# A minibinder against a PqqD family protein

The target was a PqqD family protein from Bacillota. Its binding site spanned several strands, where nonpolar side chains lay among polar and charged ones, along with neighbouring loops and part of a helix.

Target sequence: MKNFEIDDMQYRIDITDSGAIIFLNRKLVSINKPVYEFIINYIYYGLDKAEESLKINYLLKEKDKKEFIENMIKLFTKENIFSGLVREYNECR

Starting binder, 65 residues: MTREEIKKKALEILNIAYETGNFEEAIEQVKALAALAFGGEDPDSDETGDLAYEIWLEFVKEKEQ

Co-folded model of the target and the binder:
């Protein structure tokens, strides 16, 4: 299992067969594989590449891609995690 | 349940999840168990999250040995 730093804050992310386990803001959260991959792509390549990777890797139509990302953003907002990603998405989309 | 009994049960759940590769339900069960140490009302409270994380770290340490 691996730990990563994301945004301006340290997070703990432990990779599992089904995705990842995140500890952040005193909350333990399980995320699925597409969400984990989106976060990794965001960290290394930015928001545009992360969105493009969803379309390519999961063959998502634009409507389904948007729905996926919006549900992910709702989760992150509720859990108060990945605030930099949330802010960028809300400001630039 | 005592805090020690909670941890033991949660680790058993995580070990089963390790064999199946599916942690989503197991993490929710671990959070629910952790909440019992604090009255059982809120699995998303800060104190519950800290205990759930402590259990997770014990599990990770077991697997790294």
């Amino acid at each position: 299992m691996k730990n990563f730093e994301i945004d301006d804050m340290q997070y703990r992310i432990d990779i599992t067969d089904s995705g990842a386990i995140i500890f952040l803001n005193r909350k333990l959260v399980s995320i699925n594989k597409p969400v984990y991959e989106f976060i990794i792509n965001y960290i290394y390549y930015g928001l545009d590449k992360a969105e493009e990777s969803l379309k390519i890797n999961y063959l998502l139509k634009e409507k389904d891609k948007k729905e996926f990302i919006e549900n992910m953003i709702k989760l992150f907002t509720k859990e108060n995690i990945f605030s930099g990603l949330v802010r960028e998405y809300n400001e630039c989309r | 349940m005592t805090r020690e009994e909670i941890k033991k049960k949660a680790l058993e759940i995580l070990n089963i999840a390790y064999e199946t590769g599916n942690f989503e339900e197991a993490i929710e069960q671990v959070k629910a168990l952790a909440a019992l140490a604090f009255g059982g009302e809120d699995p998303d409270s800060d104190e519950t999250g800290d205990l759930a994380y402590e259990i997770w770290l014990e599990f990770v340490k077991e697997k790294e040995q």

All structures and binding effects described here were predicted by computation, and none was measured. Each mutant was made from, and compared with, the best design so far, called the working design. Residues belong to the binder unless marked as the target's.

## The aromatic contacts on the strands

The first mutant combined Gly49Trp, Trp56Arg and Phe59Met in helix 3. Gly49 had grazed target Phe23 and Arg26, and Phe59 had no steady contact. Trp56 had hydrogen-bonded to target Asp14 and lain against target Ile21 and Leu28. The predicted effect was strongly negative, and no reliable binding pose emerged. Arginine probably covered the nonpolar patch poorly, while tryptophan may have crowded position 49.

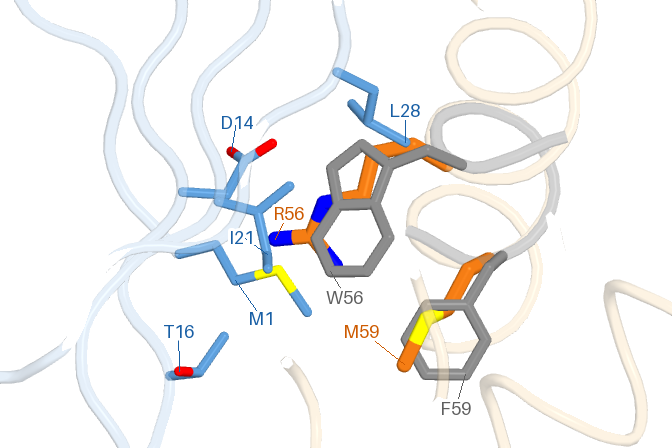
Trp56Arg and Phe59Met overlaid on the earlier pose near target Asp14, Ile21 and Leu28, with old side chains gray, new ones orange and target residues blue. Each close-up shows one of several predicted models, with close polar atoms joined by dashes; only those that persist from model to model count as bonds in the text.

Phe23Tyr, Asp46Tyr and Tyr53Phe came next. Phe23, in helix 2, had touched target Thr16 and Ile21. In helix 3, Asp46 had formed a salt bridge with target Arg26, and Tyr53 had rested on target Arg12 and Phe23. These edits were expected to help and entered the working design. All three positions kept their partners, although the salt bridge disappeared. An aromatic ring can lie along arginine, which may have compensated.

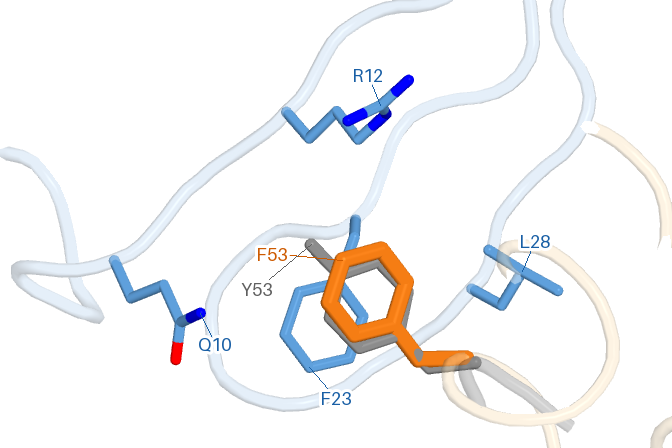
Tyr53Phe beside target Arg12 and Phe23.

## The binder's loop and the helices on either side

Glu24Ile changed a helix 2 residue that had brushed target Ser30, while Asp44Tyr replaced a loop residue near the like-charged target Glu79. The predicted effect was positive, and both were carried forward. Ile24 settled against target Ser30 with a backbone hydrogen bond, and Tyr44 met target Lys78 and Glu79. Added packing, relief of repulsion, or both could explain the gain.

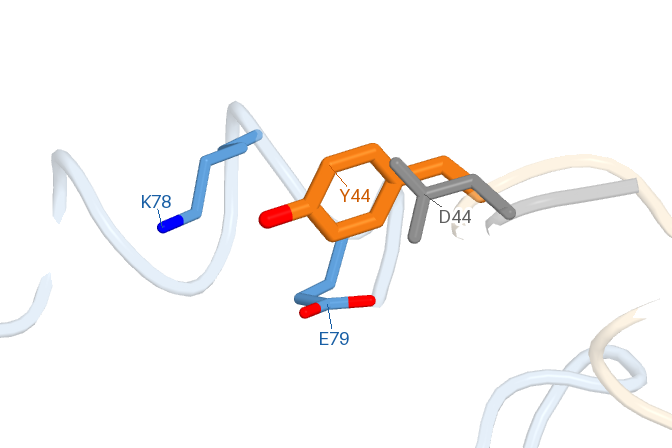
Asp44Tyr beside target Lys78 and Glu79.

Glu47Gln, Ala52Ile and Phe53His altered helix 3. Glu47 had skimmed target Arg26, Ala52 had touched target Leu28, and Phe53 had covered target Arg12 and Phe23. This mutant was expected to hurt badly and could not be placed confidently on the target. Isoleucine may have been too bulky, or histidine too polar.

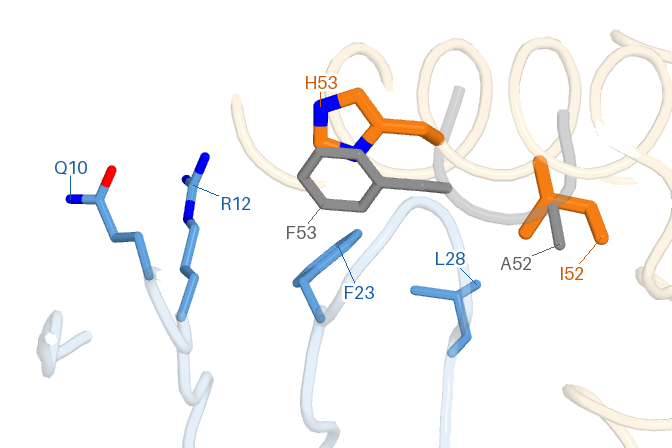
Phe53His and Ala52Ile near target Arg12, Phe23 and Leu28.

Another mutant carried Lys31Val, Tyr44Gln and Glu47Leu. Lys31, in helix 2, had hydrogen-bonded to the backbone of target Leu28 and formed a salt bridge with target Glu79, which Tyr44 also touched. Glu47 had scarcely reached the target. The predicted effect was large and negative. Val31 only grazed target Leu28, Gln44 hydrogen-bonded to target Lys27, and Leu47 had no steady partner. Ile24 also lost its hydrogen bond, suggesting a wider loosening that one new bond could not offset.

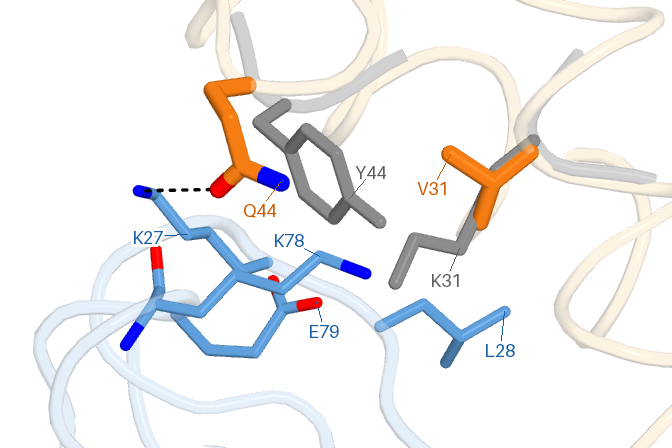
Tyr44Gln and Lys31Val near target Lys27, Leu28, Lys78 and Glu79.

Tyr23Thr and Tyr44Lys replaced one ring lying on target Thr16 and Ile21 and another on target Lys78 and Glu79. Together they were expected to hurt greatly. No dependable pose was found, perhaps because neither replacement offered a ring's broad surface.

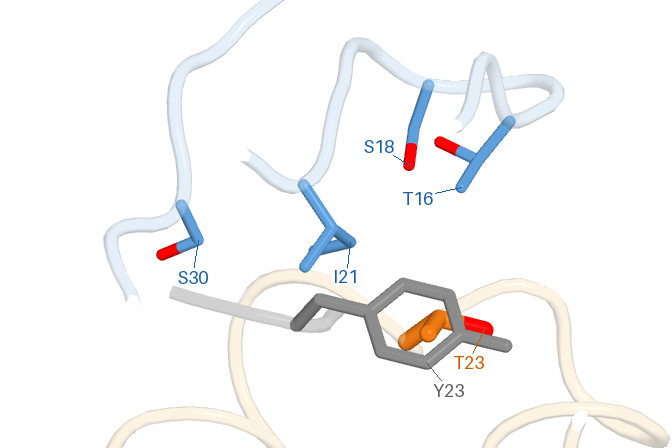
Tyr23Thr beside target Thr16 and Ile21.

Gly21Asn changed a loop residue whose backbone had hydrogen-bonded to target Ser18. It came with Ile27Phe in helix 2, where isoleucine had nestled among target Ile21, Leu28, Val29 and Ser30. A strongly negative effect was predicted, with no trustworthy pose. Phenylalanine may not have fitted, or the loop may have needed glycine's flexibility.

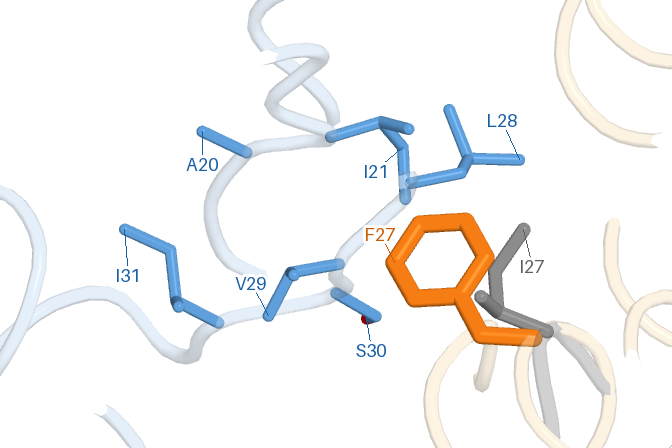
Ile27Phe overlaid on the earlier pose near target Ile21, Leu28, Val29 and Ser30.

Tyr44Asp and Phe53Tyr restored two starting residues. Tyr44 had contacted target Lys78 and Glu79, and Phe53 target Arg12 and Phe23. The pair was expected to hurt considerably. Tyr53 kept its partners and added a hydrogen bond to target Arg12, but Asp44 again faced target Glu79. Elsewhere, Asp50 and Trp56 gained contacts, while Ile24, Ile27 and Tyr46 lost some. Renewed repulsion may have shifted the binder.

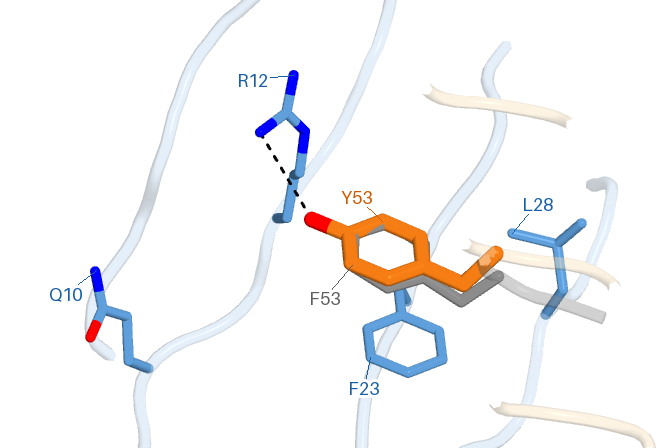
Phe53Tyr beside target Arg12 and Phe23.

## The target's arginines and nonpolar patch

Asp50Glu and Leu57Glu both fell in helix 3, where Asp50 had formed a salt bridge with target Arg26 and Leu57 had leaned on target Arg12. Their predicted effect was sharply negative, leaving the pose uncertain. Although glutamate complements arginine's charge, side-chain length and nonpolar packing may have mattered more.

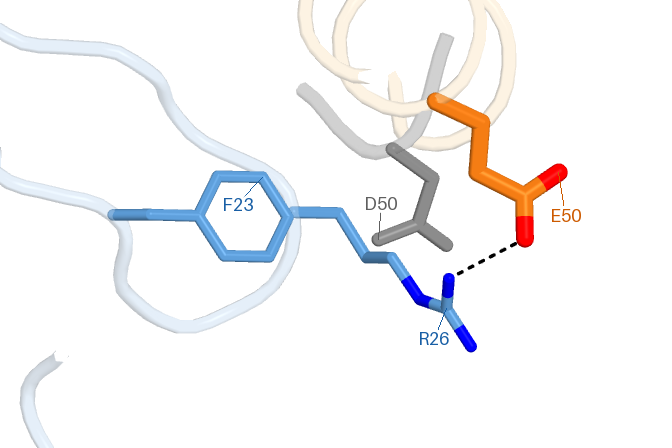
Asp50Glu near target Phe23 and Arg26.

Phe53Met and Leu57Tyr changed two residues that had touched target Arg12, with Phe53 also reaching target Phe23. The mutant was expected to hurt substantially. Both new side chains kept those partners, but Ile24 lost its hydrogen bond to target Ser30. The local contacts did not explain so large a drop.

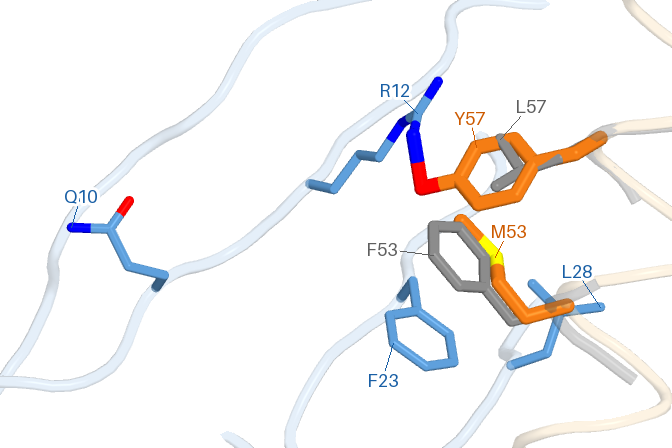
Phe53Met and Leu57Tyr near target Arg12 and Phe23.

Ile27Ser, Gly49Glu and Trp56Phe followed. Ile27 and Trp56 had shared target Ile21 and Leu28, while Gly49 had lightly touched target Phe23 and Arg26. The predicted effect was heavily negative, and the binder had no convincing placement. Smaller side chains at 27 and 56 probably left the nonpolar patch poorly covered, and phenylalanine could not supply tryptophan's hydrogen bond to target Asp14.

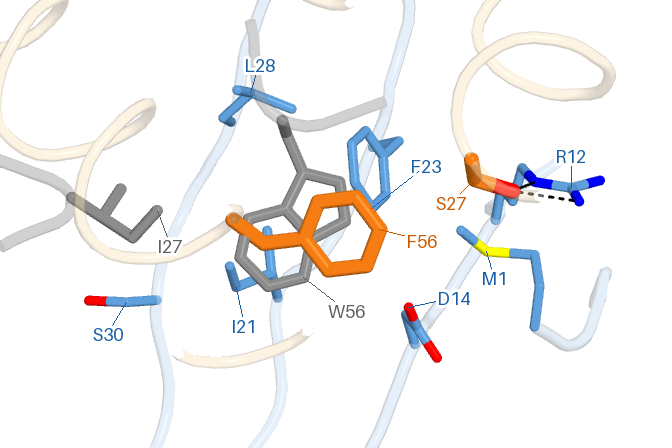
Trp56Phe and Ile27Ser near target Asp14, Ile21 and Leu28.

## The rim of the interface and beyond

Ala10Ser in helix 1 and Lys61Glu in helix 3 replaced residues with no steady target contact. The pair was expected to help and joined the working design. Neither new residue engaged the target, so the contacts left this gain unexplained.

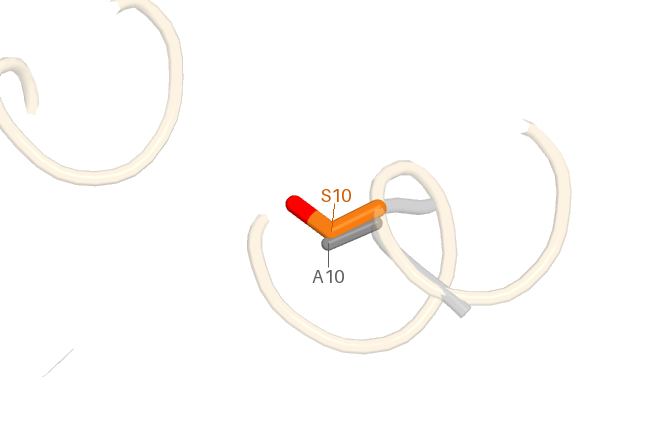
Ala10Ser, with no target residue close enough to draw.

Lys31Asn, Tyr44Lys and Ala52Trp were tried together. Lys31 had bonded to target Leu28 and Glu79, Tyr44 had lain on target Lys78 and Glu79, and Ala52 had met target Leu28. A large negative effect was predicted, without a reliable pose. Asparagine may have been too short, lysine a poor substitute for the ring, or tryptophan too large for alanine's space.

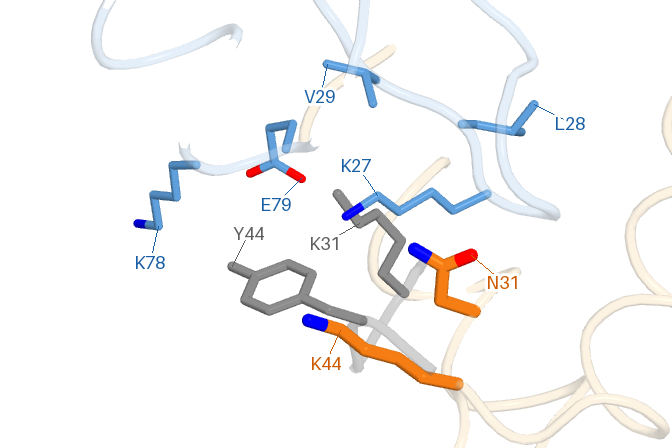
Lys31Asn and Tyr44Lys near target Leu28, Lys78 and Glu79.

Glu28Arg reversed a helix 2 charge close to target Glu79, and Glu47Ser shortened a side chain that had brushed target Arg26. The predicted effect was negative. Arg28 found no steady partner, while Ser47 kept the glancing contact. Removing an apparent repulsion was not enough, and the contacts gave no clear reason for the decline.

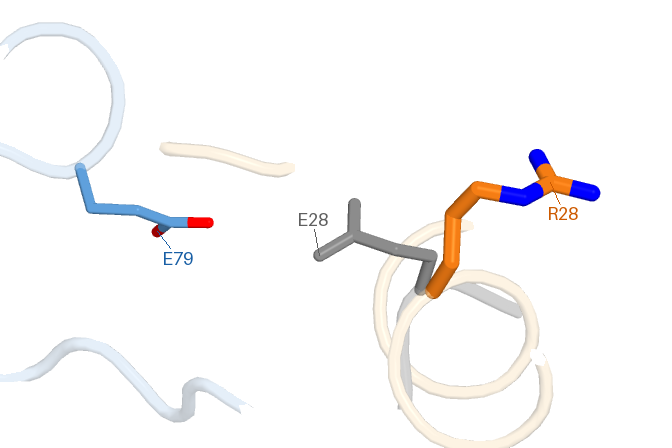
Glu28Arg near target Glu79.

## The centre of the strand surface

Ile27Arg was paired with Phe53Tyr. Ile27 had sat among target Ile21, Leu28, Val29 and Ser30, and Phe53 against target Arg12 and Phe23. These edits were expected to hurt severely, and the pose became uncertain. Tyrosine at 53 had allowed a defined pose before, so burying arginine's charge was the likelier cause.

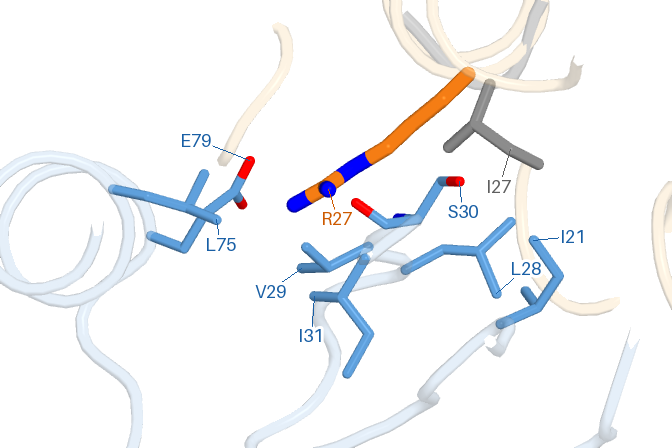
Ile27Arg overlaid on the earlier pose near target Ile21, Leu28, Val29 and Ser30.

Phe53Asp and Trp56Tyr replaced the ring on target Arg12 and Phe23 and the ring on target Asp14, Ile21 and Leu28. The predicted effect was strongly negative, with no confidently placed complex. Aspartate probably sacrificed nonpolar packing, and tyrosine may not have matched tryptophan's area or hydrogen-bond geometry.

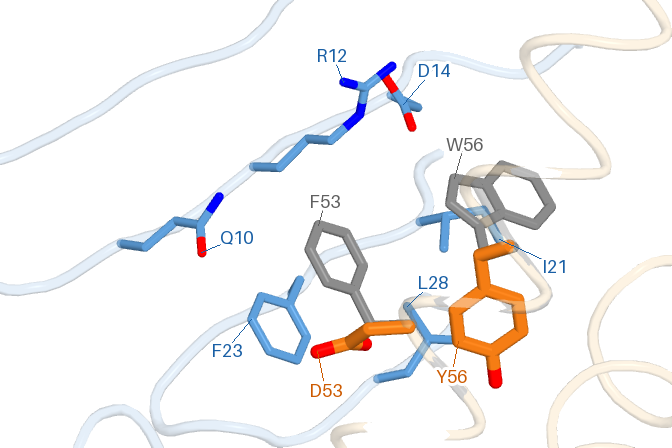
Trp56Tyr and Phe53Asp overlaid on the earlier pose near target Arg12, Asp14, Ile21, Phe23 and Leu28.

## The whole interface

The best design carried Ala10Ser, Phe23Tyr, Glu24Ile, Asp44Tyr, Asp46Tyr, Tyr53Phe and Lys61Glu. Their predicted effect relative to the start was strongly positive, and the interface was modelled with confidence.

Final sequence: MTREEIKKKSLEILNIAYETGNYIEAIEQVKALAALAFGGEDPYSYETGDLAFEIWLEFVEEKEQ

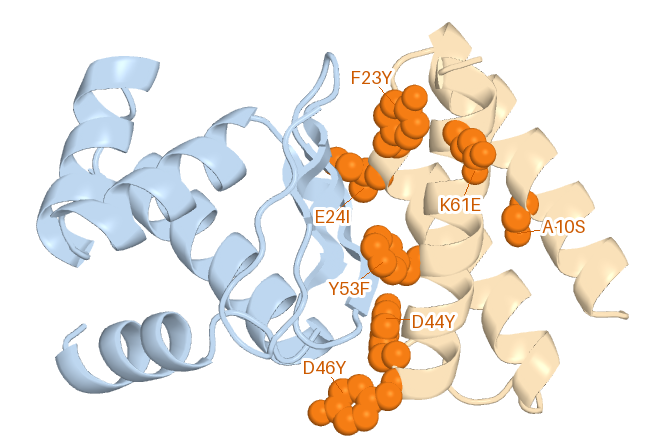
The final complex, with the target pale blue, the binder pale orange and side chains that differ from the start as orange spheres.

Because edits always came in groups, preferences at single positions remained inferences. The predictions favored a nonpolar centre, with Ile27 and Trp56 covering target Ile21 and Leu28, Phe53 against target Arg12 and Phe23, and small residues at 49 and 52. Around it they favored rings at 23, 44 and 46 and aliphatic side chains at 24 and 57. The favored polar links joined Trp56 to target Asp14, Lys31 to target Leu28 and Glu79, Asp50 to target Arg26, and the backbones of Gly21 and Ile24 to target Ser18 and Ser30.

The predictions disfavored mutants that put charge at 27, 53, 56 or 57, added bulk at 49 or 52, shortened Lys31, or removed the ring at 44.